The target is a haloacid dehalogenase domain protein hydrolase from Chloroflexota.

Target sequence: MKRLVLWDVDGTLLSTDGIAANAMRTALRRLVGPEVQIERTSYAGKTDWQIVRESLPSIDEEAINCQLREFIALYVAELTAQREALIARSTVFAGVVEALQRLTDIAYQAPLTGNVAAAAKIKLECTGLLPWLDIEAGAYGDDHFDRLALPPIAVARATARYRHTFNHTDVVIIGDTPRDIACGKAFGARTVAVATGPFSLTELAAHQPDALLPDLRDTDAVLRAVLG

Starting binder sequence: MSEADRRRLFAAIAGLAAFLLSPEDAREFEREYREDGDDDDVEDLDLSEFLSDDEYAVVATFRNSFPEGLREKFRRAVNKLIRFRRRRQ

In silico complex, binder last:
Amino acid sequence: MKRLVLWDVDGTLLSTDGIAANAMRTALRRLVGPEVQIERTSYAGKTDWQIVRESLPSIDEEAINCQLREFIALYVAELTAQREALIARSTVFAGVVEALQRLTDIAYQAPLTGNVAAAAKIKLECTGLLPWLDIEAGAYGDDHFDRLALPPIAVARATARYRHTFNHTDVVIIGDTPRDIACGKAFGARTVAVATGPFSLTELAAHQPDALLPDLRDTDAVLRAVLG
Amino acid sequence: MSEADRRRLFAAIAGLAAFLLSPEDAREFEREYREDGDDDDVEDLDLSEFLSDDEYAVVATFRNSFPEGLREKFRRAVNKLIRFRRRRQ
């Protein structure tokens, strides 16, 4: 029975050493100009669109939604301008490539991420991970504001793309945040949490994922977590 | 229905709307759906008449992800979505 493995990106597969966060702030500044205050907010597990809304609380939701395409263009342009830095400074977490390789013959693999689609593609290209992940079957932060809607979107895309009907229990969501666990549970997918982001094993355990790993270094443990 | 169940149901129908509709229509459907709430006068549809095989498979996957008590509410939401799409054709 072939699985659909949906991978979170930041904090699970890779880190951009703050480059993407800085690019987002630059894009926000260009979007709203020098007079609007941009608020700090945590990014972990949120869609890019949610981060934008929280960064700009003084601007109403309809106004921000109207500017979505312009924001995405500015952010993607800034990430593209930082391509050399992304290649040089981004980290792929230990064990990630090995896990992706081992799963290739037994699972479909796609991103499930709060990144806008073009940003996710740039990050995966710059870190050499794109060959292992089918970006056309993924779900992204420009697909919907609410992360809970992303698993249904990815599953629908994968169903059509692979001409394959998945049981919801064949879907595996791997991520490093409570939001990854929550969106997987809401869909009825198998949830695998990894403590490679800002949340400890203890914090992640409180959300009762189906499997919990300290990291991805033990490839056999990753396969067991995915396969159940 | 709990607030958690309501969020689950909305997430699934939002995902279907994103799959079945243009982005513009999906946003309009979500707005309309939130305003209507639970509508008991939704006539049953023969989904095989209105959905491709792949679309039907997606609906079945999502329906089966819900416990039995929520499947009827999901079915009604799908009927609303399909009727919305028909109005836009």

All structures and binding changes described here are computed predictions, not experimental observations.

## Step 1

What happens when the binder takes A12→I + T61→Y?

The result is a large predicted loss. In the binder's first helix, I12 rests against target P152, which alanine only grazed. In the third, Y61 keeps threonine's hydrogen bond to the target's F166 backbone and adds packing against V155, F166 and H168. However, binder R7 loses target D146 and L148, suggesting that the added bulk shifts the binder. The starting design remains the running best.

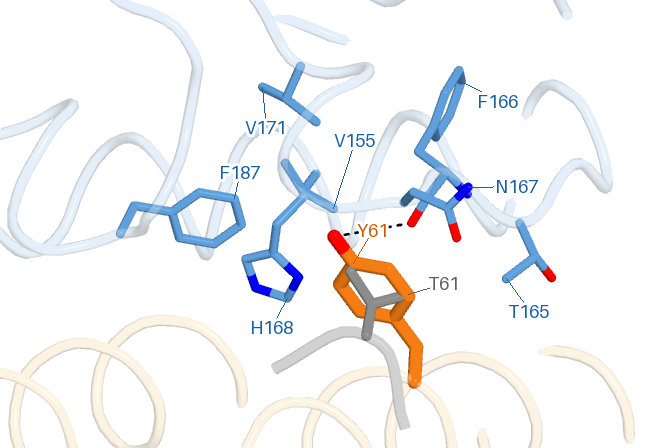
T61→Y near target V155, F166 and H168, with the old side chain gray, the new one orange and target residues blue. Dashes in these pictures mark polar contacts in a single prediction; only those that persist from model to model count as bonds in the text.

## Step 2

How does the binder fare with R8→Y + G15→W?

By the model, it is far less likely to bind, and it cannot be placed reliably. Originally, R8 hydrogen-bonds to the target's A186 backbone, while G15 skims target A149, P152 and I153. Tryptophan may not fit that narrow gap, but losing arginine could also be responsible.

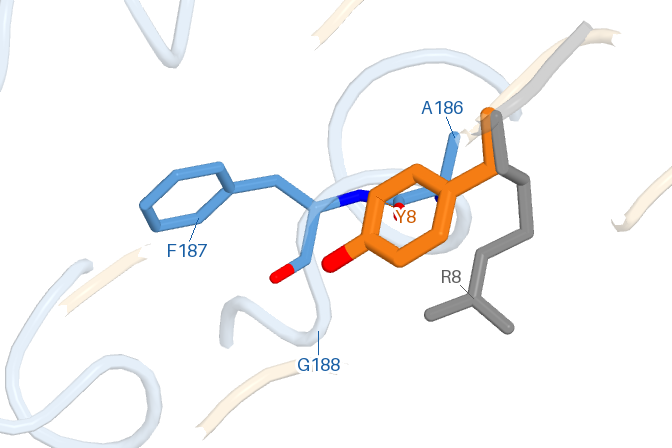
R8→Y laid onto the earlier design's pose, beside target A186, F187 and G188.

## Step 3

What does F62→Y do in the binder's third helix?

It brings a large predicted loss. Phenylalanine lies against target P152, V155 and F187, whereas the tyrosine variant has no dependable modelled position. This greasy patch probably offers the added hydroxyl neither room nor a hydrogen-bond partner.

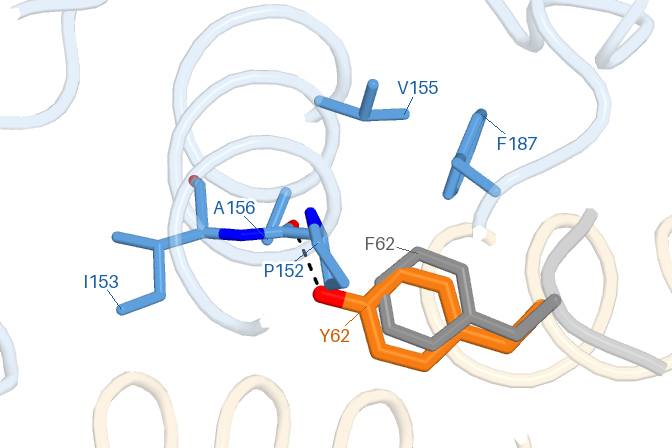
F62→Y beside target P152, V155 and F187.

## Step 4

What about F10→I + F62→L?

Predicted binding is essentially unchanged, so the running best stays. Binder F10 only brushed target H144, and isoleucine makes no lasting contact. L62 keeps target P152 and F187 but loses V155. Staying nonpolar seems to matter more at position 62 than keeping a ring.

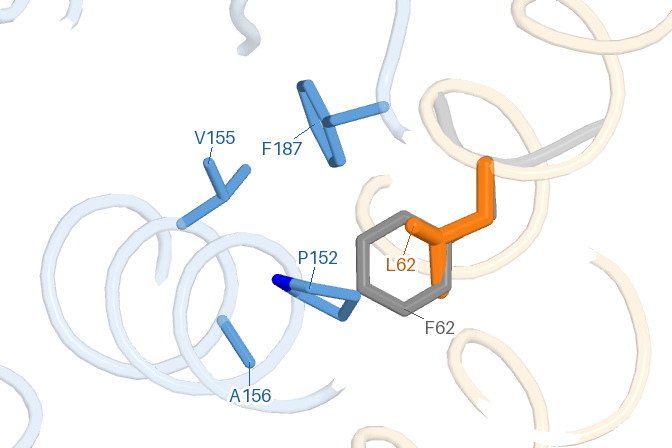
F62→L beside target P152, V155 and F187.

## Step 5

Where does F19→Y + E30→R leave the binder?

It is much less likely to bind, by the model, with no trustworthy placement. F19, in the first helix, covered target A156 and A160, and E30, in the second, hydrogen-bonded to target H144. One mutation adds polarity beside methyl groups and the other reverses a charge, so either could be at fault.

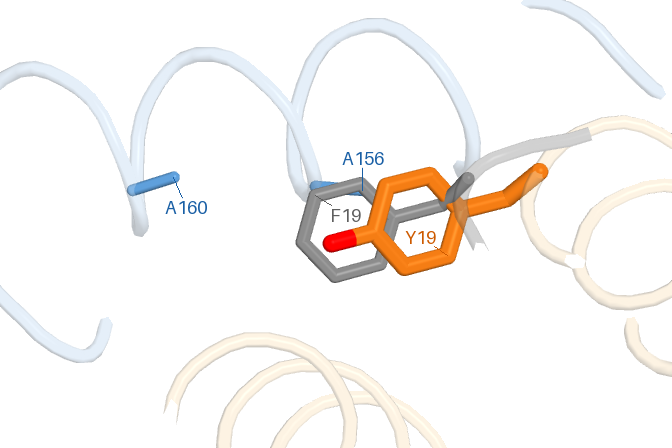
F19→Y beside target A156 and A160.

## Step 6

What follows from F10→N + S65→L?

A predicted loss follows. Binder N10 has no stable target partner, while L65, in the third helix, keeps serine's contact with target H168 and adds F187. Elsewhere, binder R7 loses its salt bridge to D146 and T61 its hydrogen bond to F166. Leucine may displace the helix, though its effect is not isolated.

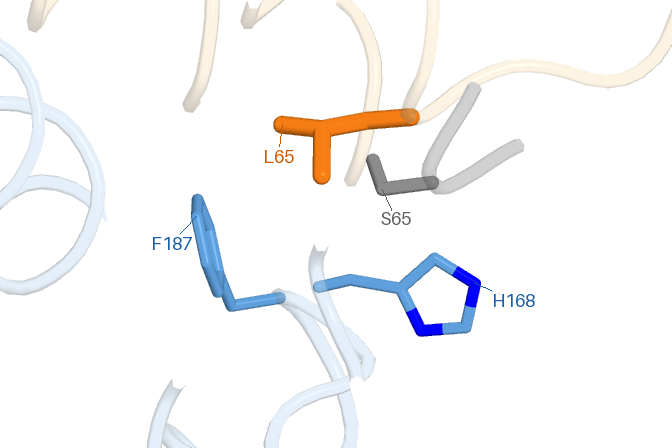
S65→L beside target H168 and F187.

## Step 7

How does V58→M affect the binder?

The model predicts a large loss. Methionine touches target A156 and T159, as valine did, but binder D54, a helical turn away, loses A160 and its salt bridge to R163. The longer side chain may prop this stretch away from the target.

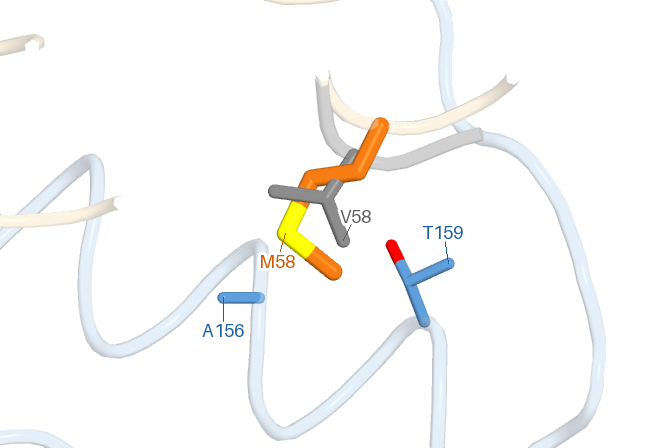
V58→M beside target A156 and T159.

## Step 8

What comes of F10→Y + S65→V?

This binder is far less likely to bind, by the model. Y10 finds no consistent contact, and V65 touches target H168 and F187. Binder R7 loses D146 and L148, and A57 leaves T165. As in step 6, reaching F187 does not appear to compensate, although position 10 could share the blame.

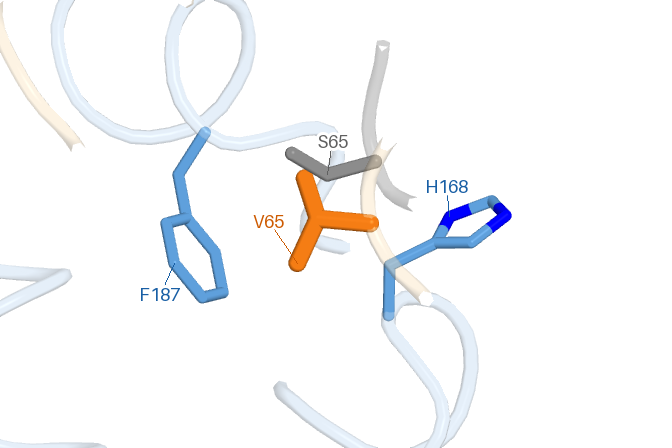
S65→V beside target H168 and F187.

## Step 9

What is the effect of A18→R in the binder's first helix?

The predicted loss is large. Arginine keeps alanine's contact with target I153, leans on H144 and hydrogen-bonds to the D143 backbone. Meanwhile, binder D54 stops packing against R163 and A57 leaves T165. Accommodating the long, charged side chain may unsettle the third helix.

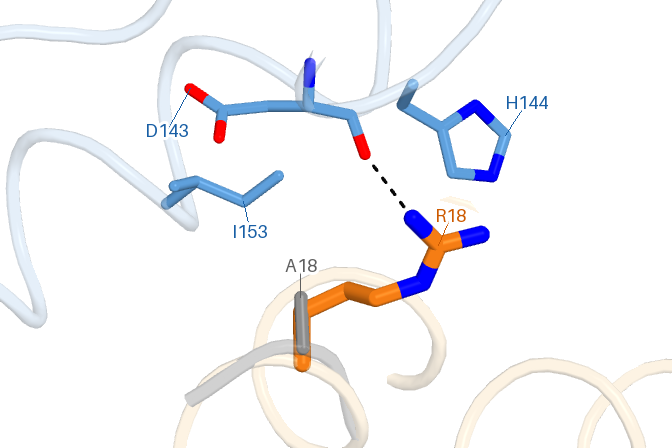
A18→R beside target D143, H144 and I153.

## Step 10

How does E30→Y turn out?

By the model, binding becomes much less likely, and the binder's position is uncertain. Glutamate hydrogen-bonded to target H144, in a loop. Since arginine here also accompanied an uncertain placement, this site may need a carboxylate.

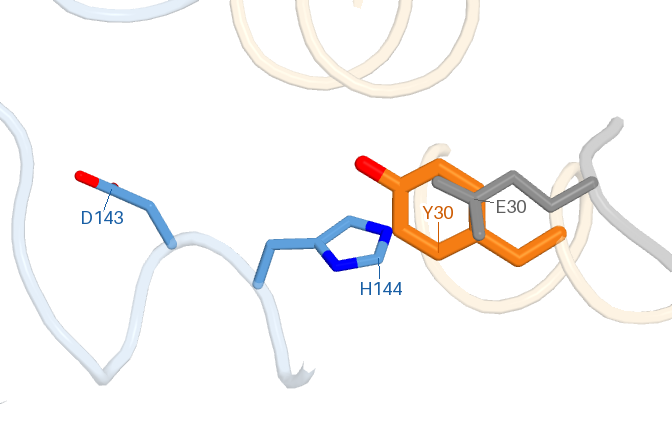
E30→Y beside target D143 and H144.

## Step 11

What does the binder make of A18→W?

A large predicted loss results. Tryptophan retains target I153 and reaches R157, but binder R7 loses its salt bridge and D54 no longer packs against A160 or R163. The broad, rigid ring may act as a wedge.

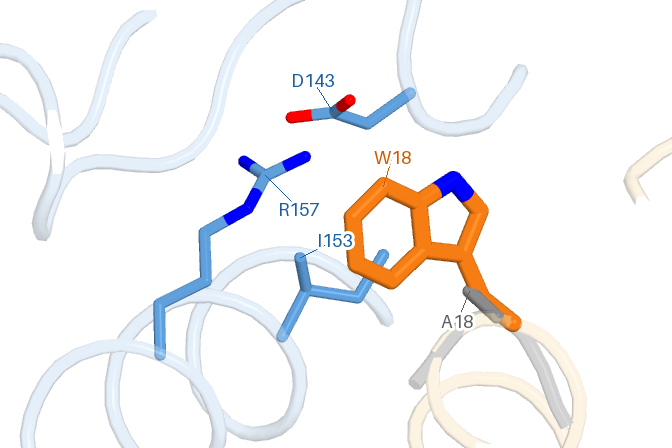
A18→W beside target D143, I153 and R157.

## Step 12

What happens with F19→Y alone?

It gives a large predicted loss even without E30→R. The ring still covers target A156 and A160, but binder D54 loses its packing against A160 and R163, and A57 leaves T165. Alanine side chains cannot satisfy a hydroxyl, which may force a shift.

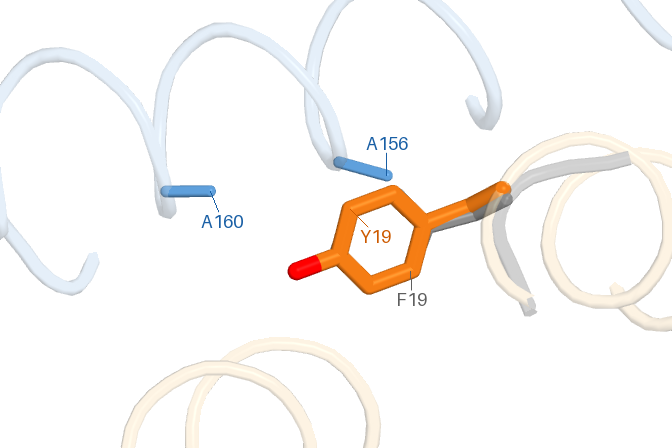
F19→Y on its own, beside target A156 and A160.

## Step 13

What does R75→I do in the binder's fourth helix?

It yields a predicted gain and becomes the running best. Neither side chain contacts the target consistently, though binder E30 now also packs against target H144. The contacts do not really explain the gain, which might come through the binder's own fold.

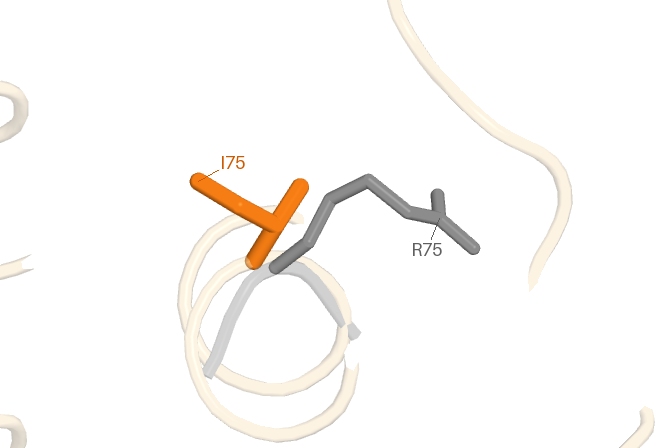
R75→I, with no target residue close enough to draw.

## Step 14

With I75 carried forward, how does A11→F fare?

The binder is less likely to bind, by the model. Alanine touched target L148, and phenylalanine adds D146 and A149. However, binder R8, about a turn away, loses its hydrogen bond and packing with A186. The ring may lift this end of the first helix.

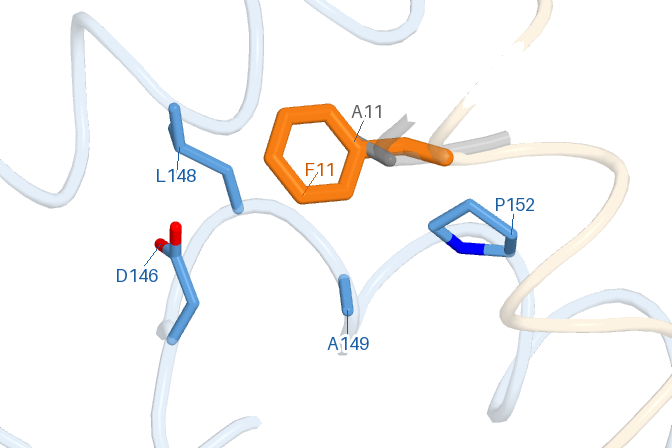
A11→F beside target D146, L148 and A149.

## Step 15

What does T61→S do to the running best?

The outcome is a large predicted loss. Serine preserves the hydrogen bond to the target's F166 backbone, yet packing disappears between binder A11 and L148, D54 and R163, and A57 and T165. With tyrosine also part of a losing design, threonine's compact, branched shape may matter alongside that bond.

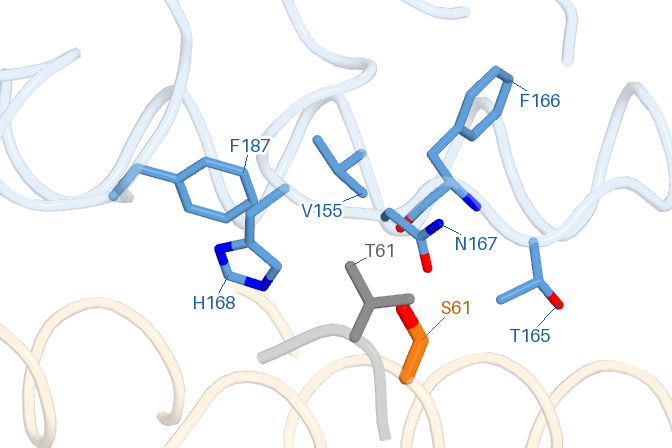
T61→S beside target T165, F166 and H168.

## Step 16

How does the running best respond to A18→M + L20→M?

It is more likely to bind, by the model, and both mutations are carried forward. M18 keeps target I153 and extends to D143, while position 20 has no regular target contact before or after. Flexible, uncharged methionine may fit where arginine and tryptophan did not, though neither mutation can be credited alone.

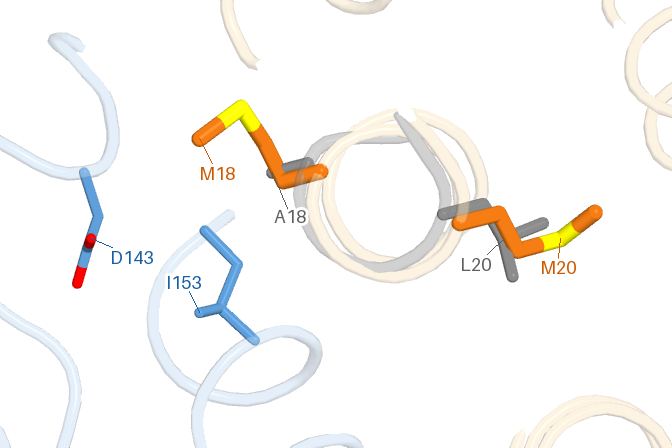
A18→M + L20→M, with target D143 and I153.

## Step 17

What does F19→N do to this new running best?

It produces a predicted loss and is not kept. Asparagine touches target A156 but no longer reaches A160. Together with the tyrosine result, this suggests that the patch prefers a sizeable, wholly nonpolar partner.

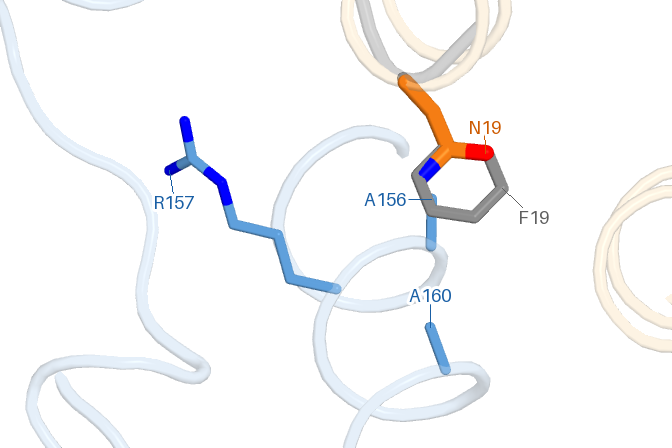
F19→N beside target A156, R157 and A160.

## What the target wants

The overall best carries A18→M + L20→M + R75→I. It has a confidently modelled interface and a predicted gain over the start.

Final binder sequence: MSEADRRRLFAAIAGLAMFMLSPEDAREFEREYREDGDDDDVEDLDLSEFLSDDEYAVVATFRNSFPEGLREKFIRAVNKLIRFRRRRQ

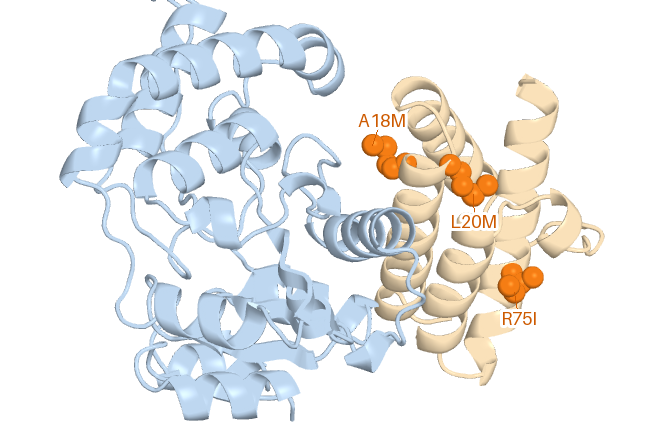
The final complex, with the target pale blue, the binder pale orange and side chains that differ from the start as orange spheres.

The predictions favor a nonpolar center, with binder F19 over target A156 and A160, compact V58 against A156 and T159, and F62 against P152, V155 and F187. Leucine appears tolerable at 62, and methionine appears to suit position 18, beside target D143 and I153.

Around that center, the favored design keeps salt bridges from binder R7 to target D146 and from D54 to R163. It also keeps hydrogen bonds from binder R8 to A186, E30 to H144, T61 to F166 and the N64 backbone to H168. Small residues remain at binder positions 11, 15 and 65, although the evidence for the latter two comes from paired mutations. Away from the interface, isoleucine is favored over arginine at 75.

The predictions argue against tyrosine at 19, 30 or 62, asparagine at 19, serine at 61, arginine or tryptophan at 18, and extra bulk at 11 or 58. Above all, they favor side chains that fit without disturbing the rest of the interface, since new local contacts often come with losses elsewhere.